# Substitutions in a minibinder against a HigA antidote protein

The binder covers a largely helical surface of the target, where methionine, leucine and aromatic side chains lie among polar groups and neighboring loops. The target is a HigA-family addiction module antidote protein from a Rhodospirillales bacterium, and the binder is a 67-residue design that meets it with two helices.

Target sequence: MSRKSRRPTPPGIMLRDMYLKPRRITVTAFAAAVGCSRKHMSDIINDRARLDAVLAARIARVLGTSTVLWLNLQAGLDAFDGEQAIKRWKPSVTFGADGKKALVK

Starting binder: SEKEKEIERLKKLLERLTKKINDVFREMAEIQMSSNDKAEYERKRAIFHKLQDAYSKADKKLQKLLQ

Predicted structure:
């Protein structure tokens, strides 16, 4: 339950390390297979760019996985990074189920 | 021929291994998106690597036969 402290492995890193490297698929060959530039694929597999829905769908078809799986991996990373970015931030106001403001002390 | 039978056997094996690899990958992704339990994740990763090793071995044999 409380083991969410480690950063999730980014989807591009998982693609690289779990599929491309073990099968000796080059970045160039995979980029061609999914219809993107070699540079863009390099950015994805090195976590310099986010994985979008169209590319996720093409990756899924090429590998026999699901589009939603790849997108959920990206969303989990975004959620982790977002929470880390605000770990020292505290709201001054919250809202209850009745829509009323509550001041946080 | 014996060569053709071996090629077909290897192709079917690679197909089965691909399905198992993809299933384990999905399970690892689900762990990461839910409990994020490190021990459970690493157990699945070990299985994943064993399957990839088997895939690579079978694929190498197949490629030699197709040369």
């Amino acid at each position: 339950m409380s083991r969410k402290s480690r950063r999730p492995t980014p989807p591009g890193i998982m693609l690289r390390d779990m599929y491309l490297k073990p099968r000796r698929i080059t970045v160039t060959a995979f980029a061609a297979a999914v219809g993107c530039s070699r540079k863009h694929m390099s950015d994805i597999i090195n976590d310099r760019a986010r994985l979008d829905a169209v590319l996720a769908a093409r990756i899924a078809r090429v590998l026999g996985t699901s589009t939603v799986l790849w997108l959920n991996l990206q969303a989990g990373l975004d959620a982790f990074d977002g929470e880390q970015a605000i770990k020292r931030w505290k709201p001054s106001v919250t809202f209850g189920a009745d829509g009323k403001k509550a001041l946080v002390k | 021929s014996e060569k053709e039978k071996e090629i077909e056997r290897l192709k079917k094996l690679l197909e089965r291994l691909t399905k198992k690899i993809n299933d384990v990958f999905r399970e690892m992704a689900e762990i990461q998106m839910s409990s994020n339990d490190k021990a459970e994740y690493e157990r699945k990763r070990a299985i994943f690597h064993k399957l990839q090793d088997a895939y690579s071995k079978a694929d190498k044999k197949l490629q030699k036969l197709l040369q």

Every structure here is a model, and every statement about binding is computed from one rather than measured. Each mutant is made from, and compared with, the working design, meaning the best so far. Substitutions are always in the binder.

## Serine 34 to tyrosine

Ser34, in the first helix, makes no steady contact with the target. Does a large aromatic ring matter here?

Prediction: binding is stronger, and Tyr34 joins the working design. The tyrosine makes no steady contact either. Elsewhere, binder Phe25 loses target Leu73, and binder Lys38 nears the like-charged target Arg6. These contacts do not explain the gain.

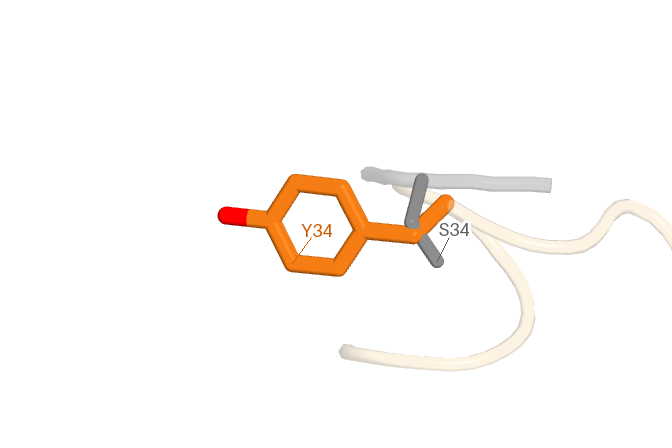
Serine 34 to tyrosine, with the old side chain gray and the new one orange; target residues, blue in the close-ups, are too distant to appear. Throughout, dashed lines are the polar contacts of just the one model drawn; some don't hold up in repeat predictions, and the text doesn't count them.

## Phenylalanine 25 to asparagine and arginine 26 to glutamine

In the first helix, Phe25 nestles among the target's Met14, Met18, Tyr19, Leu69 and Trp70, while Arg26 rests on Leu69. Can two amides take their places?

Prediction: binding is much weaker. The model finds no reliable placement for the binder, so new contacts cannot be read. Trading a hydrophobic ring for a small polar group is a plausible cause, although the two substitutions are not separated.

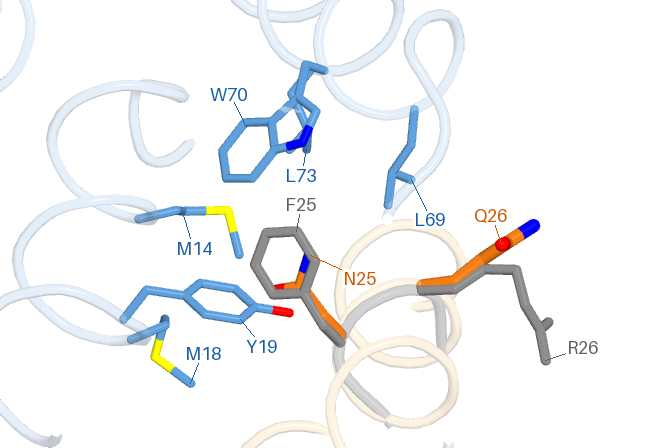
Phenylalanine 25 to asparagine and arginine 26 to glutamine, overlaid on the earlier pose beside target Met14, Met18, Tyr19, Leu69, Trp70 and Leu73.

## Asparagine 22 to glutamate

Asn22, in the first helix, hydrogen bonds to target Tyr19 and the backbone of Leu63 and Gly64, and touches Thr65. What does a longer, acidic side chain do?

Prediction: the mutant binds more weakly. Glu22 gives up those bonds for new ones to target Ser66, lying against Thr65 and Leu69, and binder Met33 loses target Asn72. An amide can donate hydrogen bonds to backbone carbonyls while a carboxylate cannot, which probably favors asparagine.

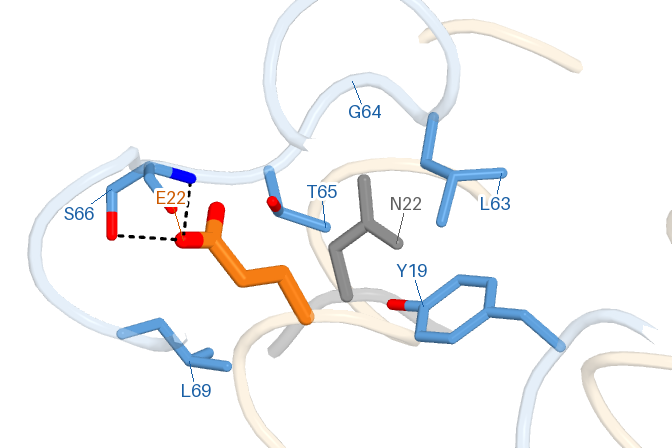
Asparagine 22 to glutamate, with target Tyr19, Leu63, Gly64, Thr65, Ser66 and Leu69.

## Phenylalanine 25 to serine

Phe25 sits in the hydrophobic pocket formed by target Met14, Met18, Tyr19, Leu69 and Trp70. What happens with serine there?

Prediction: much weaker binding follows, with no dependable pose. Serine is likely too small and polar to fill the pocket. Since nothing else is substituted, the loss belongs to position 25.

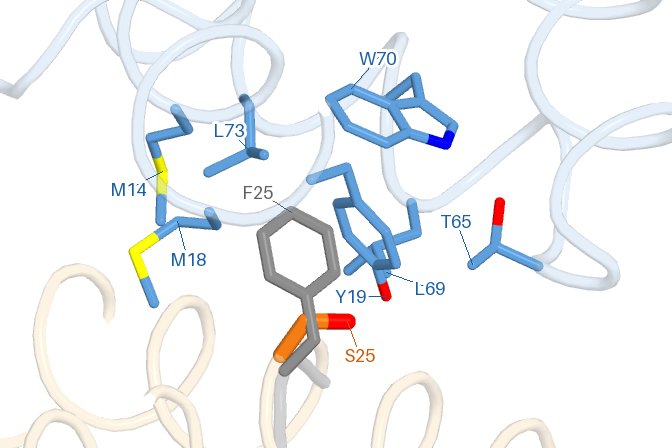
Serine in place of phenylalanine 25, overlaid on the earlier pose near target Met14, Met18, Tyr19, Leu69 and Trp70.

## Phenylalanine 25 to tyrosine

Tyrosine keeps the ring that touches target Met14, Met18, Tyr19, Leu69 and Trp70, and adds a hydroxyl. How does the pocket respond?

Prediction: binding is much weaker, and the binder's position is again uncertain. The hydroxyl may crowd the pocket or be buried without a partner. An aromatic ring alone appears insufficient.

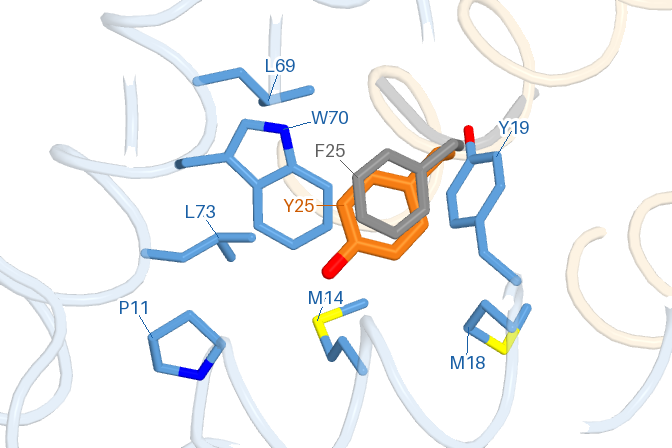
Tyrosine in place of phenylalanine 25, overlaid on the earlier pose near target Pro11, Met14, Met18, Tyr19, Leu69 and Trp70.

## Threonine 18 to asparagine and alanine 29 to valine

Along the first helix, Thr18 only grazes target Leu63, and Ala29 lies against target Leu69 and Leu73. What comes of changing both?

Prediction: binding is much stronger, and both substitutions are carried forward. Asn18 hydrogen bonds to target Arg23 and the Leu63 backbone. Val29 meets the same two leucines with more nonpolar surface, while binder Gln32 loses target Thr9. The new bonds, fuller packing or both could account for the gain.

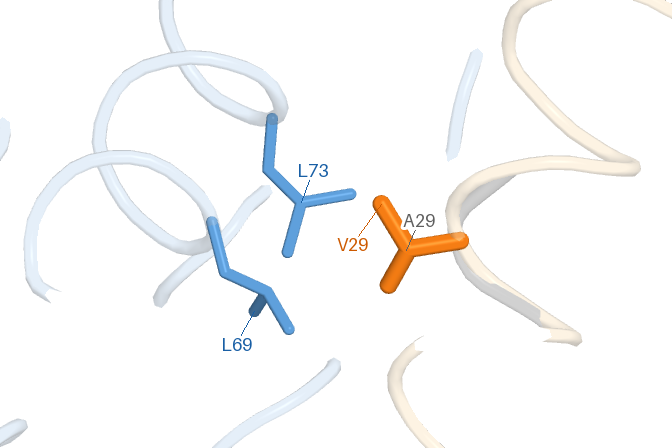
Alanine 29 to valine, with target Leu69 and Leu73.

## Phenylalanine 25 to leucine and serine 56 to valine

Phe25 occupies the target's hydrophobic pocket, and Ser56, in the second helix, hydrogen bonds to the backbone of target Pro22. How do two aliphatic replacements fare?

Prediction: this pair binds much more weakly. Leu25 keeps target Met14, Tyr19, Leu69 and Trp70 but misses Met18, and Val56 merely brushes Pro22. Binder Arg26 also leaves target Leu69. An underfilled pocket is one possible reason, but this mutant alone cannot apportion the loss.

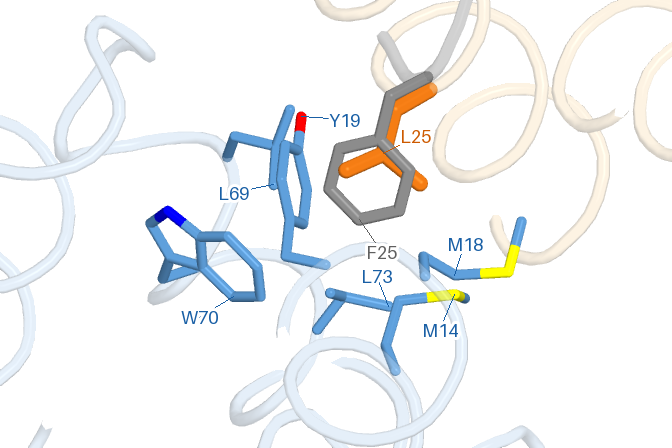
Phenylalanine 25 to leucine, with target Met14, Met18, Tyr19, Leu69, Trp70 and Leu73.

## Arginine 45 to glutamine and serine 56 to glutamate

In the second helix, Arg45 has only a glancing contact with target Met18, and Ser56 bonds to the target's Pro22 backbone. Does shifting the charge matter?

Prediction: binding is about the same, so the working design stands. Gln45 remains marginal, and Glu56 forms a salt bridge with target Arg24. Binder Lys60 also approaches that arginine, and their repulsion may offset the attraction.

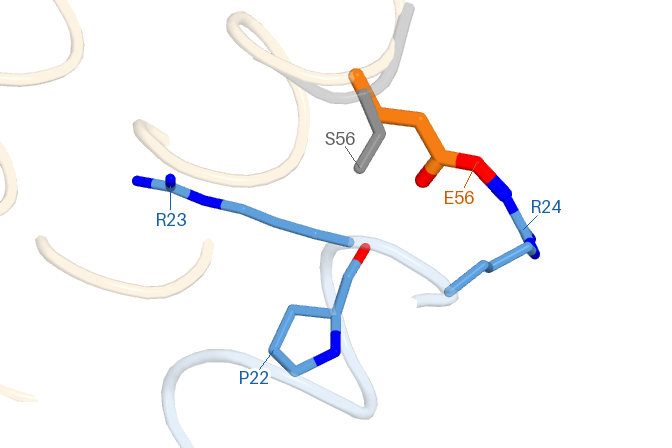
Serine 56 to glutamate, with target Pro22, Arg23 and Arg24.

## Isoleucine 21 to methionine

Ile21, in the first helix, presses against target Tyr19. What is the effect of an unbranched hydrophobic side chain?

Prediction: binding becomes much weaker. Met21 scarcely reaches target Tyr19 and Arg23. Binder Tyr55 loses target Arg23 and binder Ser56 its bond to target Pro22, although binder Gln32 and Tyr41 gain contacts. Compact, branched isoleucine probably supports this region better than a flexible chain.

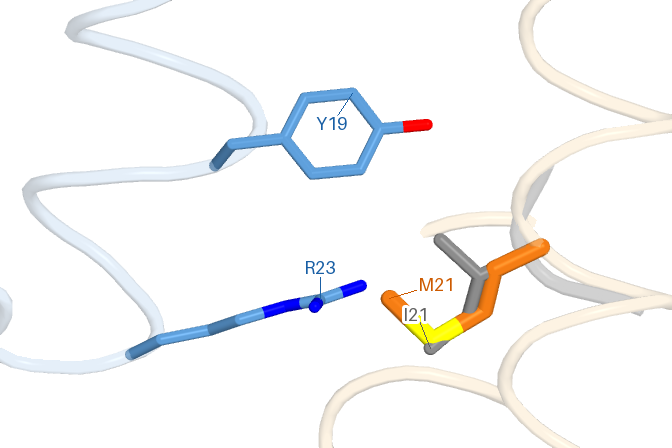
Isoleucine 21 to methionine, with target Tyr19 and Arg23.

## Phenylalanine 25 to methionine and methionine 33 to phenylalanine

Phe25 fills the target's pocket, while Met33, two turns along the helix, touches target Asn72. What if they swap side chains?

Prediction: the swap gives weaker binding. Met25 retains most pocket contacts but loses target Trp70, and binder Arg26 leaves target Leu69. Phe33 spreads over target Asn72, Leu73 and Gly76. Poorer pocket filling may outweigh that wider contact, though the ring at 33 could itself be a burden.

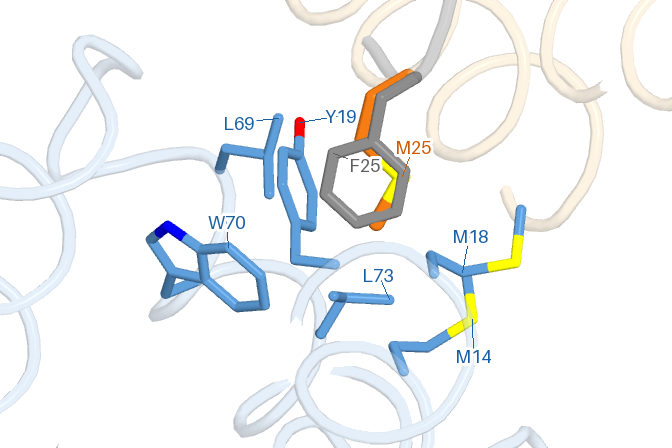
Phenylalanine 25 to methionine, with target Met14, Met18, Tyr19, Leu69, Trp70 and Leu73.

## Serine 56 to valine

Ser56 hydrogen bonds to the backbone of target Pro22. What does valine do when it is the only substitution?

Prediction: binding is essentially unchanged, and serine stays. Val56 only skims target Pro22 and Arg23, so the hydrogen bond seems dispensable. This points to Leu25 as the main liability in the earlier mutant that carried both.

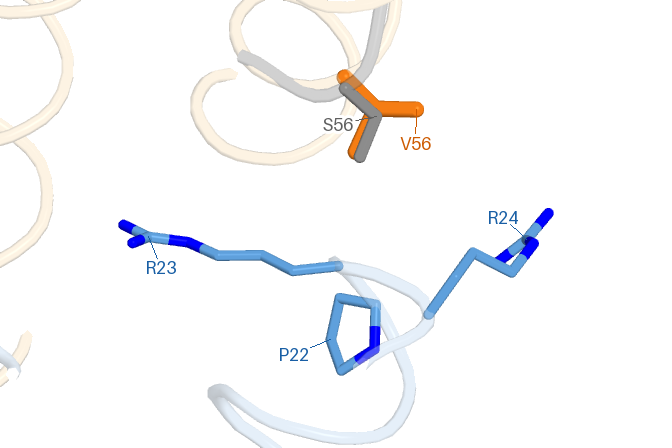
Serine 56 to valine, with target Pro22, Arg23 and Arg24.

## Glutamine 32 to glutamate

Gln32, late in the first helix, rests on target Pro8. How does an acid compare with the amide?

Prediction: the two bind about equally, and the substitution is not kept. Glu32 exchanges the Pro8 contact for hydrogen bonds to the side chain and backbone of target Thr9. These may only repay the lost packing and the cost of taking a charge out of water.

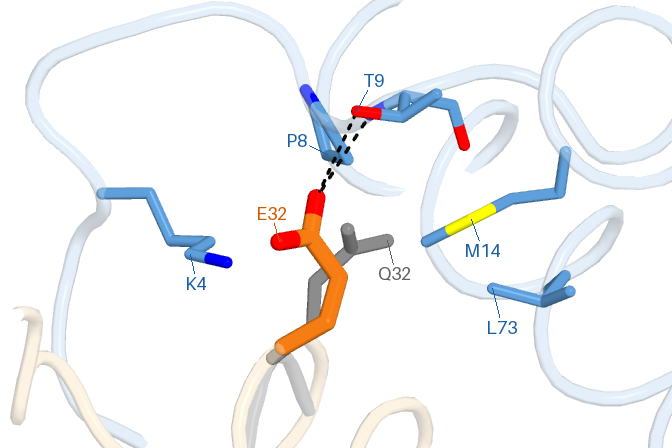
Glutamine 32 to glutamate, with target Lys4, Pro8, Thr9, Met14 and Leu73.

## Glutamine 32 to histidine

Gln32 still lies against target Pro8. What does a polar ring do here?

Prediction: stronger binding results, and His32 enters the working design. It hydrogen bonds to the target's Thr9 backbone and packs against Thr9 and Met14, while binder Met33 gains target Leu73. Glutamate also bonded to Thr9, so the added packing is the likelier advantage.

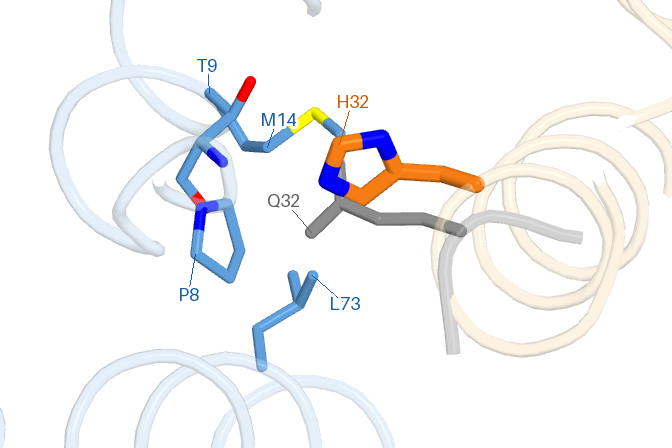
Glutamine 32 to histidine, with target Pro8, Thr9, Met14 and Leu73.

## Tyrosine 55 to phenylalanine

Tyr55, in the second helix, lies against target Arg23. Does its hydroxyl matter?

Prediction: binding holds about level, and tyrosine is retained. Phe55 makes the same contact, suggesting that the ring provides what this position contributes.

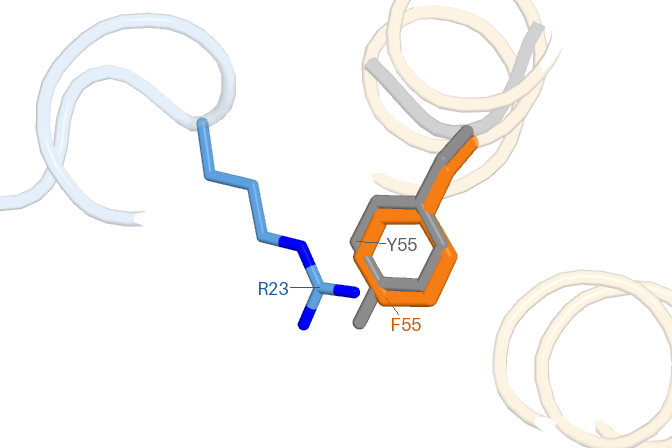
Tyrosine 55 to phenylalanine, with target Arg23.

## Valine 29 to tyrosine and phenylalanine 48 to leucine

Val29 meets target Leu69 and Leu73, and Phe48, in the second helix, covers target Met18 and Tyr19. What follows from enlarging one and shrinking the other?

Prediction: binding is much weaker. Tyr29 adds target Asn72, and Leu48 keeps only Met18. Binder Met33 loses both its target partners, and binder Ser56 loses its hydrogen bond. The bulky tyrosine may displace Met33, but neither substitution is tested alone.

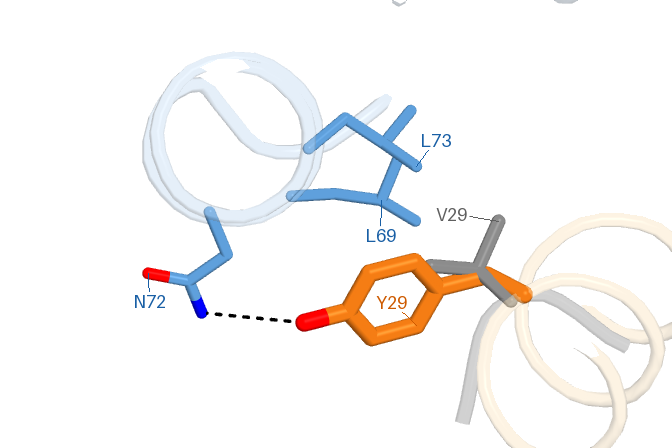
Valine 29 to tyrosine, with target Leu69, Asn72 and Leu73.

## Isoleucine 21 to arginine and methionine 28 to isoleucine

In the first helix, Ile21 contacts target Tyr19 and Met28 contacts target Met18. How do a charged and a branched replacement perform?

Prediction: the mutant binds much more weakly, and no trustworthy pose emerges. Arginine would replace compact packing with a long, positive chain near target Arg23. That fits the result with methionine at 21, although Ile28 may share responsibility.

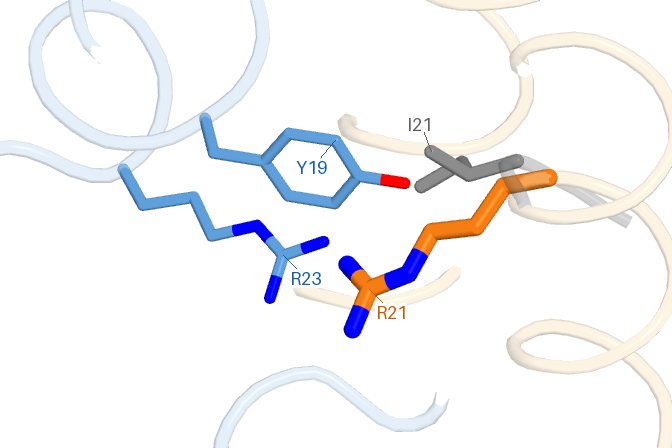
Arginine in place of isoleucine 21, overlaid on the earlier pose near target Tyr19 and Arg23.

## Methionine 33 to tryptophan

Met33 now touches target Asn72 and Leu73. What does the largest side chain do in its place?

Prediction: much weaker binding results. Trp33 reaches target Pro8, Leu73 and Gly76, but binder Val29 loses target Leu69 and binder His32 loses target Thr9. The rigid ring probably disturbs its neighbors' fit.

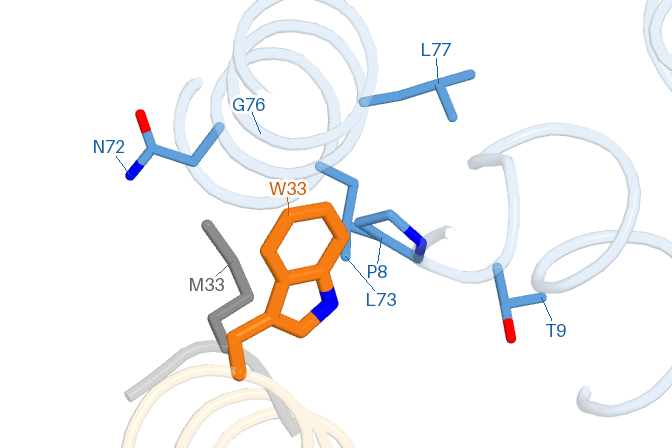
Methionine 33 to tryptophan, with target Pro8, Thr9, Asn72, Leu73, Gly76 and Leu77.

## Phenylalanine 48 to valine and histidine 49 to methionine

Phe48 covers target Met18 and Tyr19, while its neighbor His49 has no steady target contact. What does this pair of substitutions do?

Prediction: binding is stronger, and both are kept. Val48 touches only target Met18, and Met49 packs on Met18 and Pro22. Binder Met28 gains target Met14 and binder Arg45 settles on target Met18, though Ser56 loses its hydrogen bond. Closer packing around Met18 is a likely reason, but the credit cannot be divided.

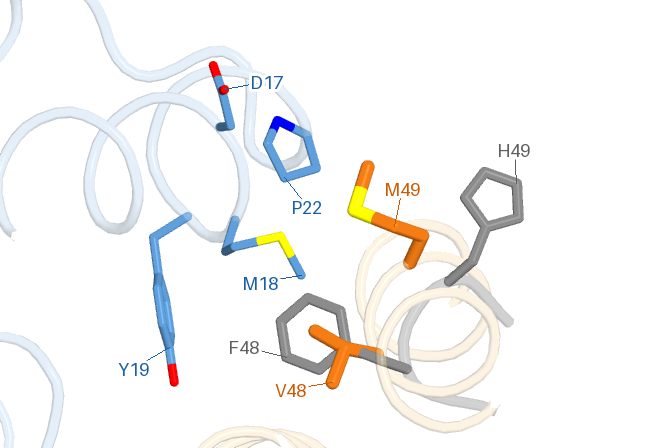
Phenylalanine 48 to valine and histidine 49 to methionine, with target Asp17, Met18, Tyr19 and Pro22.

## What this target wants from a binder

The best design carries Asn18, Val29, His32, Tyr34, Val48 and Met49. Its modeled interface is confident, and its predicted binding is much stronger than that of the starting binder.

Final binder: SEKEKEIERLKKLLERLNKKINDVFREMVEIHMYSNDKAEYERKRAIVMKLQDAYSKADKKLQKLLQ

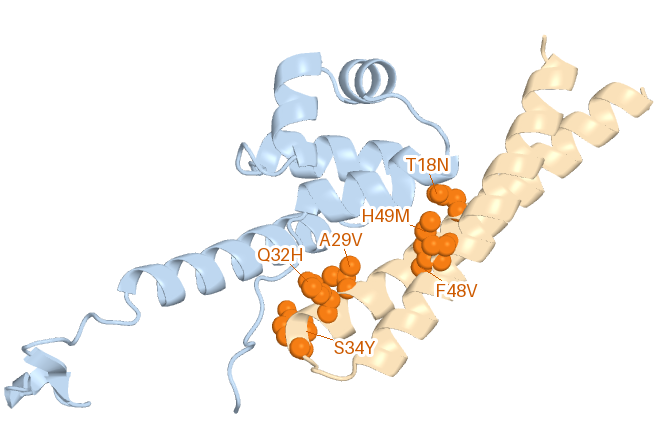
The final complex, with the target pale blue, the binder pale orange and the side chains that differ from the start as orange spheres.

Above all, the predictions favor phenylalanine at binder position 25, in the pocket of target Met14, Met18, Tyr19, Leu69 and Trp70. Every mutant that replaces it has weaker predicted binding. They also favor branched isoleucine at 21 against target Tyr19, and asparagine at 22 to bond with the backbone of target Leu63 and Gly64.

Around this center, they favor Asn18 paired with Val29, one supplying hydrogen bonds and the other modest hydrophobic bulk. A polar ring suits position 32 and flexible methionine suits 33. Val48 and Met49 together suit the surface around target Met18, while Tyr34 helps for reasons the contacts leave unexplained. Position 55 accepts either tyrosine or phenylalanine, and 56 tolerates varied chemistry.

The predictions argue against smaller or more polar side chains at 25, long flexible ones at 21, glutamate at 22, tryptophan at 33 and, less certainly, a large ring at 29.